Researcher: The target is a DUF2267 domain-containing protein from Pseudonocardiaceae, or possibly one domain of it. The site is mostly helical surface toward its C-terminus, with adjoining loops, and the binder is a nanobody.

Target sequence: MQYDTFISTVRDSGELPDQSAADRAVRSTLRVLGSRLAGGMPGNLASQLPGDLGEALPATGGGERFDVDGFYDRVADDEGVPRADARRHARATLATIAVAVTDEEYAHLAAQLPGEYADLLQTDLVRHR

Starting nanobody: EVQLVESGGGLVQAGGSLRLFCAASGFTLSDDVMAWLRQAPGKRREWVALIYDDGWPLYADSVKDRFTISRDNAKNTVSLQMNSLKPEDTAIYFCARFTDDYDDLWGQGTQVTVSS

Co-folded model of the target and the binder:
């Protein structure tokens, strides 16, 4: 998936006003995700993202432990938006990642997160093609 | 040795049902995240369903409401109940264990063919 298509997909499904806002929303979600993940997962994920989006992810995960509500709070703080908006943006970002990366990589991502993260990881916001 | 073995595949008419099984040997799956993926001819492998160690399931949108993943830790198995089958569900179905250190384990796959 190309960078412009990735950002446009997130903009549309995340109900963001423009490409610049969608890019910021994506990078905020990626930063928080990188802090939650452990080991080499962020680097592997980054290698499959288009453009320079992978720069928002560290080479190794932060290994911080927080639940999905803590995830959305951290995205809201990073992006500077209300929590409900952060949830919508984060869900749109993960749904777009699910299409952009290999299904094996997405399954790895899902497997590393606790089951409550299903709220974040459901892919029904972006239709598979 | 450590392995996953799928079974229960076969030929079924559209609208029919089939139940797949995945048996783990050489390890205990009770602490693992287990998944089903599938690969149709000429297509990329796609994930179908995932089940967490606590039994919480996650489904691909294309199979949501039709497929049910479950685990039986006492039997060291994971299963996939497939209802309302469609020709586009025709694929080789793989059972997998995913880990955060990328020490993944894959079964050999079981063929599911849905005839119109």
């Amino acid at each position: 998936m190309q960078y412009d298509t990735f950002i446009s997909t997130v903009r549309d499904s995340g109900e963001l006003p423009d490409q610049s806002a969608a890019d910021r929303a994506v990078r905020s979600t990626l930063r928080v995700l990188g802090s939650r993940l452990a080991g080499g997962m962020p680097g592997n994920l980054a290698s499959q993202l288009p453009g320079d989006l992978g720069e928002a992810l560290p080479a190794t995960g932060g290994g911080e432990r927080f639940d999905v509500d803590g995830f959305y709070d951290r995205v809201a703080d990073d992006e500077g938006v209300p929590r409900a908006d952060a949830r919508r943006h984060a869900r749109a970002t993960l749904a777009t990642i699910a299409v952009a990366v290999t299904d094996e990589e997405y399954a790895h991502l899902a497997a590393q997160l606790p089951g409550e993260y299903a709220d974040l990881l459901q892919t029904d916001l972006v239709r598979h093609r | 040795e450590v392995q996953l073995v799928e079974s229960g595949g076969g030929l079924v008419q559209a609208g029919g049902s089939l139940r797949l099984f995945c048996a783990a040997s050489g390890f205990t799956l009770s602490d693992d995240v287990m998944a089903w993926l599938r690969q149709a001819p000429g297509k990329r492998r796609e994930w179908v369903a995932l089940i967490y160690d606590d039994g919480w399931p996650l489904y691909a949108d294309s199979v949501k409401d039709r497929f049910t993943i479950s685990r039986d830790n006492a039997k060291n198995t994971v299963s996939l109940q497939m209802n309302s089958l469609k020709p586009e569900d025709t694929a080789i179905y793989f059972c997998a264990r995913f880990t955060d250190d990328y020490d993944d384990l894959w079964g050999q796959g079981t063929q599911v063919t849905v005839s119109s």

Modeller: Every structure and outcome here is a computed prediction, with no binding measurements behind it. Numbering runs sequentially along each chain, not by an antibody scheme. Each mutant is compared with the reference, meaning the best design so far.

Researcher: Binder Tyr52, in CDR2, hydrogen-bonds to the backbone of target Ala110 and packs on Ala110, Pro114 and Gly115. Binder Asp104, in CDR3, hydrogen-bonds to target His108. Does Tyr52→Leu + Asp104→Tyr make a better or worse binder?

Modeller: A far worse one, by prediction, with no reliable pose. Losing those hydrogen bonds could explain it, but the two mutations' effects cannot be separated.

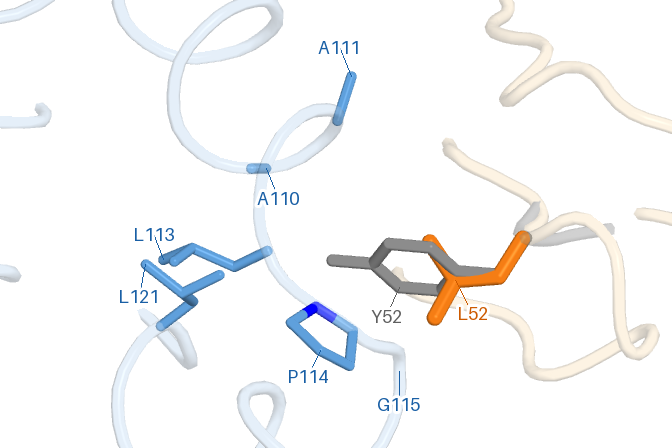
Tyr52→Leu laid onto the earlier pose near target Ala110, Pro114 and Gly115, with the old side chain gray, the new one orange and target residues blue. Only one of the repeated predictions is pictured each time, with dashes for its possible hydrogen bonds; the text follows the consensus of the predictions, so the two can differ.

Researcher: CDR2's Trp56 rests on target Gly115 and Ala118. Is complex formation favoured or disfavoured by Trp56→Leu?

Modeller: Neither; it is predicted to be about the same, so Trp56 stays. Leucine touches only Gly115, suggesting that the large ring is dispensable.

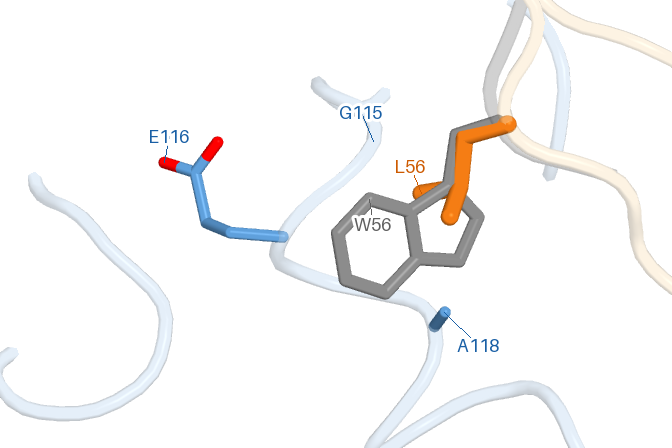
Trp56→Leu beside target Gly115, Glu116 and Ala118.

Researcher: Back to Tyr52, on target Ala110, Pro114 and Gly115. Is Tyr52→Trp worse than the reference?

Modeller: No, it is predicted to bind better and becomes the reference. Tryptophan keeps those contacts, reaches target Ala118 and Leu121, and adds a hydrogen bond to the Leu113 backbone. Small target side chains leave backbone accessible here, which probably suits a broad ring carrying a hydrogen-bond donor.

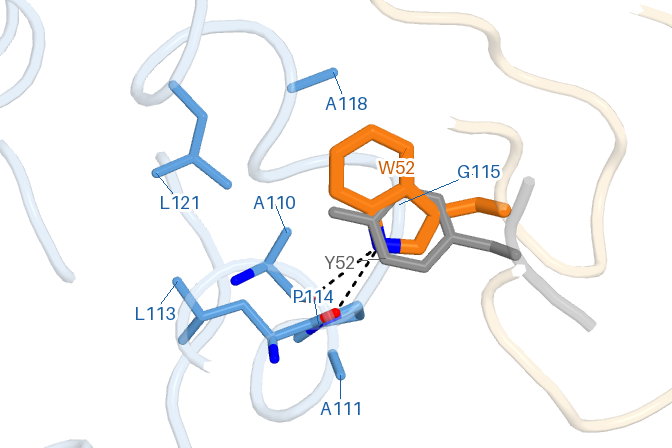
Tyr52→Trp among target Ala110, Leu113, Pro114, Gly115, Ala118 and Leu121.

Researcher: CDR1's Val33 packs on target Ala111. Does Val33→Tyr make the binder less sticky?

Modeller: Yes, less sticky in the prediction, so valine stays. Tyrosine still packs on Ala111 and hydrogen-bonds to its backbone, but binder Trp52 loses target Ala118. Accommodating the new bond may disturb the neighbouring packing.

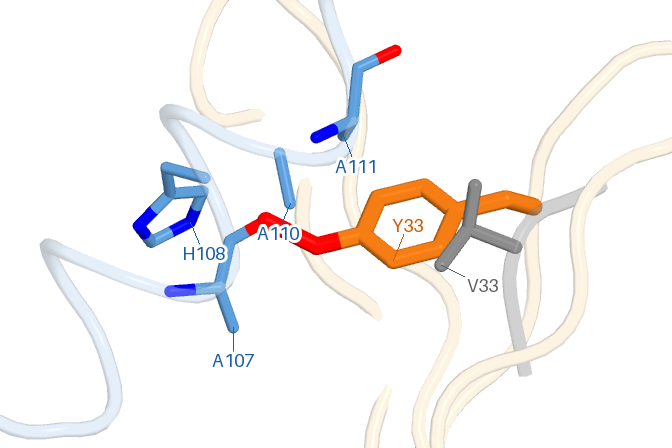
Val33→Tyr near target Ala107, Ala110 and Ala111.

Researcher: CDR3's Asp100 lies against target Gln112 and hydrogen-bonds to it through its own backbone. Is the binder better or worse with Asp100→Gly?

Modeller: Better, as modelled, and glycine is carried forward. It only grazes target Met41, His108, Ala111 and Gln112, while binder Phe98 gains contact with target Glu104. Shedding a charge near an acidic helix, or freeing the backbone, may let the loop settle.

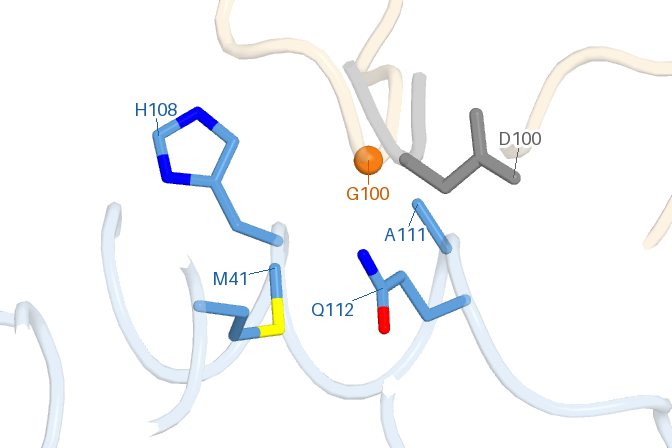
Asp100→Gly near target Met41, His108, Ala111 and Gln112.

Researcher: CDR3's Phe98 now packs on target Glu104, Ala107 and His108. Does Phe98→Ile favour complex formation?

Modeller: The prediction is essentially unchanged, so Phe98 stays. Isoleucine trades Glu104 for Ala111. Binder Leu50 gains target Ala107, but binder Trp106 loses Glu104, and binder Glu46 approaches the like-charged target Asp103. These shifts may cancel.

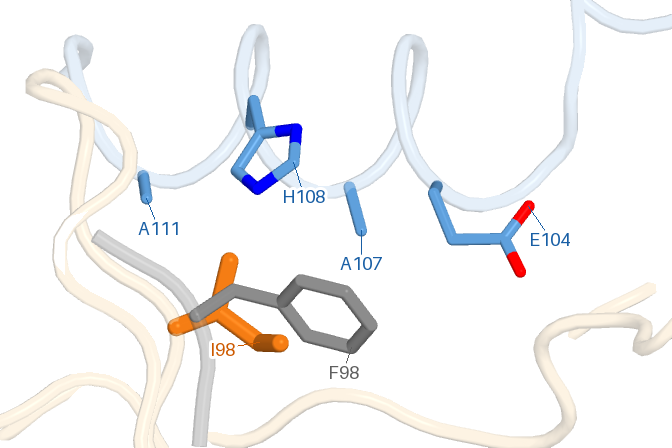
Phe98→Ile against target Glu104, Ala107, His108 and Ala111.

Researcher: With Phe98 on that same helix and Gly100 skimming the target around Gln112, is Phe98→Leu + Gly100→Ala worse than the reference?

Modeller: Yes, it is predicted to bind worse, and neither mutation is kept. Leucine covers target Ala107, His108 and Ala111, and alanine meets Gln112. Binder Trp52 gains target Leu113 but loses Ala118, binder Trp106 loses target Glu104, and binder Asp61 nears the like-charged target Asp124. The loop may prefer glycine, though either mutation could be responsible.

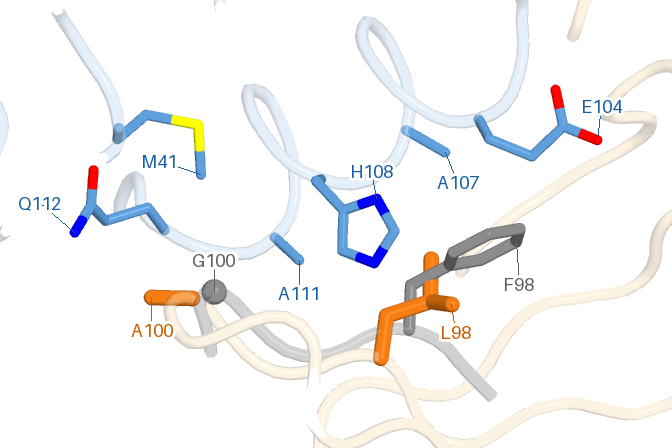
Phe98→Leu + Gly100→Ala near target Glu104, Ala107, His108, Ala111 and Gln112.

Researcher: CDR3's Tyr102 packs on target Met41, Asn44, Glu105 and His108, hydrogen-bonding to Asn44 and Glu105. Phe98 also lies on His108. Does Phe98→His + Tyr102→Asp reduce stickiness?

Modeller: Yes, the predicted loss is large, and the pair is dropped. No dependable pose emerges. Aspartate would replace a bridging ring with a negative charge near target Glu105, while histidine makes a hydrophobic contact more polar. Either could hurt.

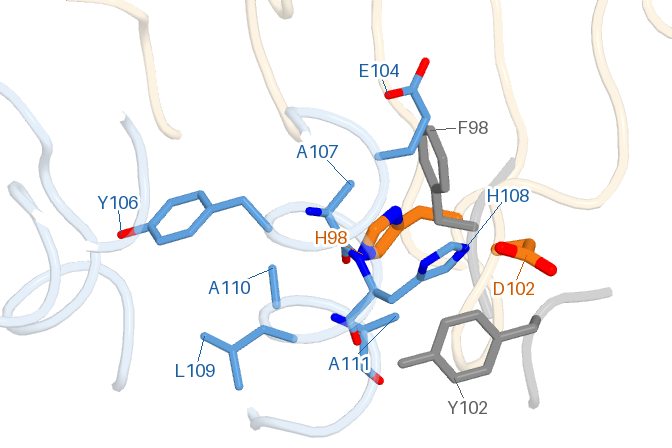
Phe98→His + Tyr102→Asp laid onto the earlier pose near target Glu104, Ala107, His108 and Ala111.

Researcher: CDR2's Asp54 just brushes target Gly115, and Tyr102 still bridges target Asn44 and Glu105. Does Asp54→His + Tyr102→Thr give a better or worse binder?

Modeller: A worse one is predicted, so the reference stands. Neither new residue keeps a lasting target contact. Tyr102 has far more to lose and threonine lacks its reach, making that the likelier cause, though it is not isolated.

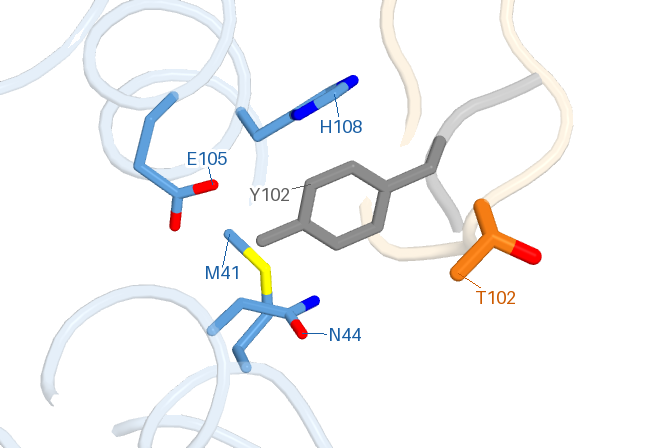
Tyr102→Thr near target Met41, Asn44, Glu105 and His108.

Researcher: Trp56 still covers target Gly115 and Ala118. Is complex formation favoured by Trp56→Thr?

Modeller: Favoured, in the prediction, and this becomes the reference. Threonine touches only Gly115, just as leucine does, so contacts do not explain the gain. A small polar residue may suit this spot better than a hydrophobic one.

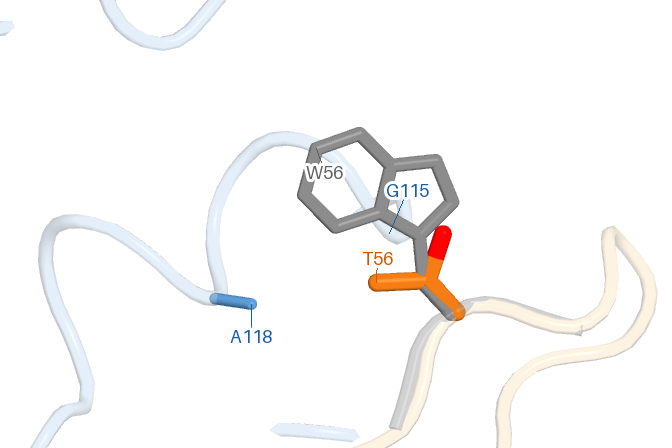
Trp56→Thr beside target Gly115 and Ala118.

Researcher: In this reference, Phe98 still meets target Glu104, Ala107 and His108. Is Phe98→Ile worse here?

Modeller: No, predicted binding is about the same, and Phe98 remains. Isoleucine holds Ala107 and His108, and binder Glu46 again nears target Asp103. An aromatic ring seems optional at this position.

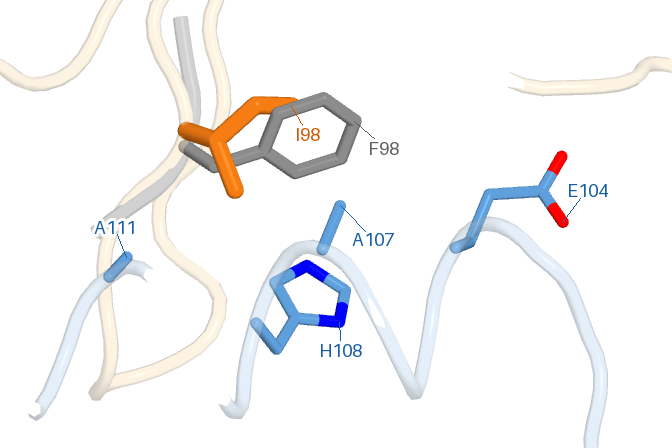
Phe98→Ile near target Glu104, Ala107, His108 and Ala111.

Researcher: Trp52 spans the target from Ala110 to Leu121, hydrogen-bonding to the Ala110 and Leu113 backbones. Is the binder less sticky with Trp52→Ile?

Modeller: Yes, far less sticky as computed, so tryptophan stays. Isoleucine reaches only Gly115, and the pose moves. Binder Asp54 replaces Thr56 on target Gly115, and binder Leu58 loses target Leu121. Hydrophobicity alone apparently cannot replace the ring's breadth and hydrogen bonding.

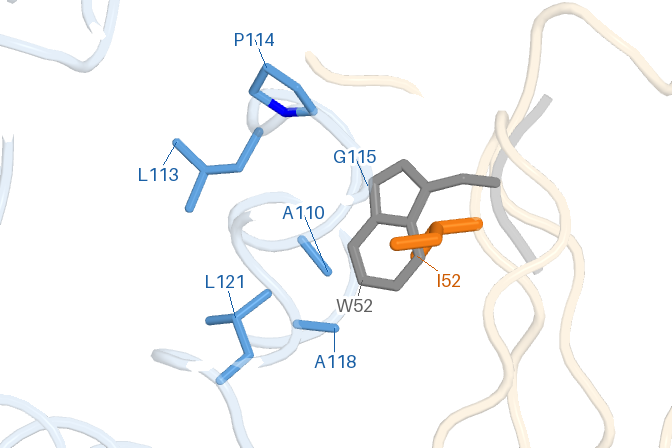
Trp52→Ile among target Ala110, Leu113, Pro114, Gly115, Ala118 and Leu121.

Researcher: CDR2's Pro57 hardly reaches target Ala118, and Phe98 sits on target Glu104, Ala107 and His108. Is Pro57→Thr + Phe98→Ile better or worse?

Modeller: Better, by prediction, and both are carried forward. Threonine remains marginal, and isoleucine covers Ala107, His108 and Ala111. Binder Glu46 nears target Asp103, while Trp52 loses its Ala110 hydrogen bond and Ala118 contact, so the contacts offer little explanation. Since Phe98→Ile alone is neutral on the same reference, Thr57 probably helps, alone or in combination, perhaps through backbone shape.

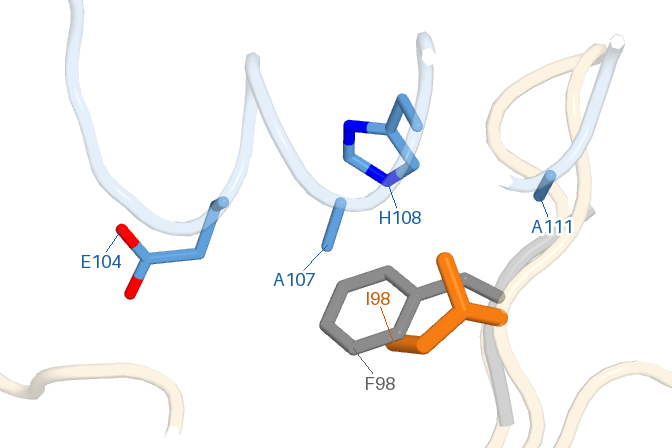
Phe98→Ile beside target Glu104, Ala107, His108 and Ala111.

Researcher: CDR2's Leu58 packs on target Leu121 and Gln122. Is complex formation favoured or disfavoured by Leu58→Val?

Modeller: Strongly disfavoured, as modelled, so leucine stays. Valine touches Ala118 and Gln122 but misses Leu121. The shorter side chain probably forfeits useful hydrophobic packing, although the drop is large for so modest a change.

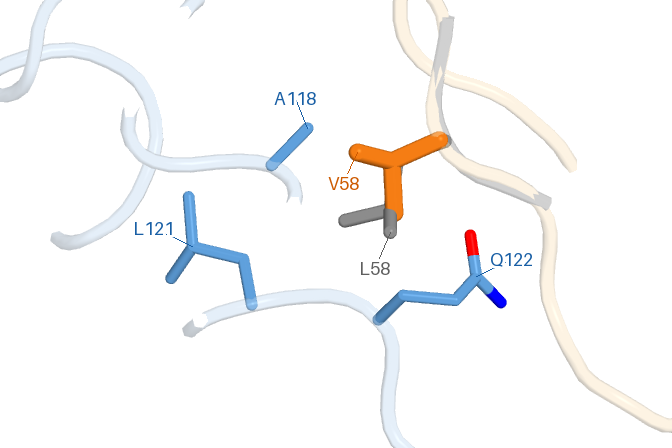
Leu58→Val near target Ala118, Leu121 and Gln122.

Researcher: Val33 still rests on target Ala111, while CDR2's Asp53 has no stable target contact. Is Val33→Phe + Asp53→Pro worse than the reference?

Modeller: No, it is predicted to bind better, and both are kept. Phenylalanine covers target Ala110 and Ala111, proline stays off the target, and binder Trp52 regains its Ala110 hydrogen bond and Ala118 contact. A ring without tyrosine's hydroxyl may suit these alanines, or proline may brace CDR2; the credit cannot be divided.

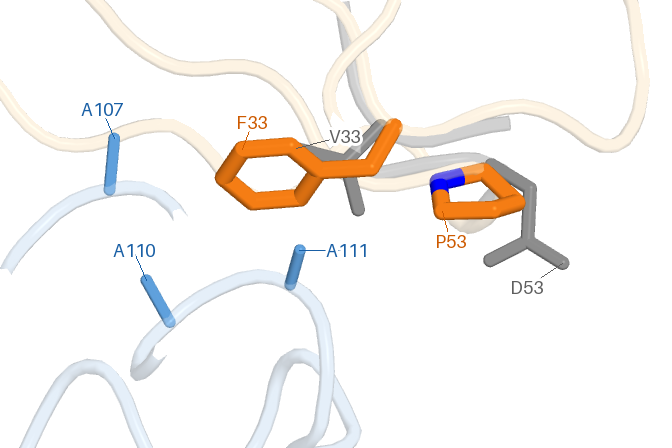
Val33→Phe + Asp53→Pro near target Ala107, Ala110 and Ala111.

Researcher: Trp52 again bonds to the target's Ala110 and Leu113 backbones and packs from Ala110 to Leu121. Does Trp52→Thr make the binder less sticky?

Modeller: Yes, much less sticky in the prediction, and the reference stands. Threonine scarcely reaches Gly115. In the framework, binder Trp47 loses target Thr123 and binder Asp61 loses target Asp124. Like isoleucine, threonine seems too small to anchor this patch.

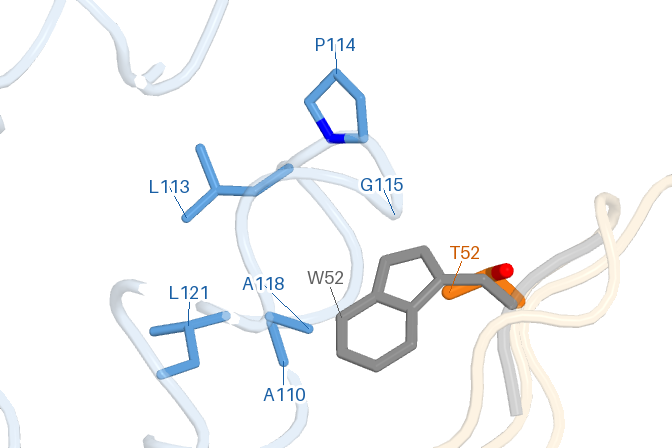
Trp52→Thr among target Ala110, Leu113, Pro114, Gly115, Ala118 and Leu121.

Researcher: Which design is best overall?

Modeller: The one carrying Val33→Phe + Tyr52→Trp + Asp53→Pro + Trp56→Thr + Pro57→Thr + Phe98→Ile + Asp100→Gly. It is predicted to bind far better than the start, with a confidently modelled interface.

Final nanobody: EVQLVESGGGLVQAGGSLRLFCAASGFTLSDDFMAWLRQAPGKRREWVALIWPDGTTLYADSVKDRFTISRDNAKNTVSLQMNSLKPEDTAIYFCARITGDYDDLWGQGTQVTVSS

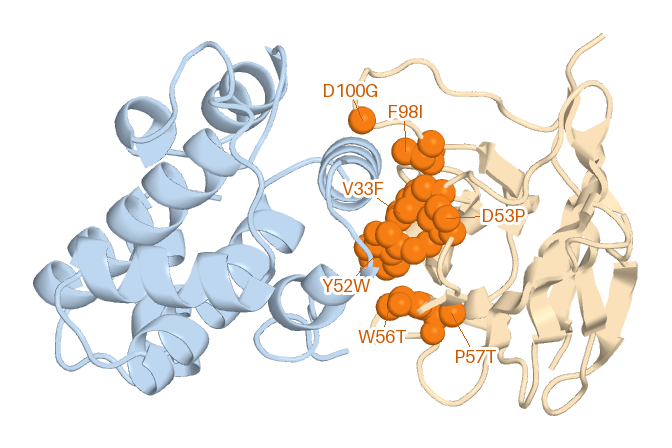
The whole final complex, with the target pale blue, the binder pale orange and side chains that differ from the start as orange spheres.

Researcher: What does this target want from a binder?

Modeller: The predictions favour a broad, hydrogen-bonding aromatic at binder position 52, best tryptophan, over target Ala110 to Leu121, with leucine at 58 reaching Leu121. They favour keeping Tyr102 across target Met41, Asn44, Glu105 and His108, and Asp104 on His108, though both are only changed in paired mutations. Framework Trp47 on target Asp103 and Tyr106, and Lys64's salt bridge to target Asp124, feature in both the starting and final designs but are untested.

Around that core, they favour threonine at 56, glycine at 100, phenylalanine or isoleucine at 98 with threonine at 57 accompanying the latter, and Phe33 together with Pro53. They disfavour small or aliphatic residues at 52, shortening 58, tyrosine at 33, and probably short polar or acidic residues at 102. Extra contacts are no guarantee: a new hydrogen bond can come with weaker predicted binding, and a trimmed side chain with stronger.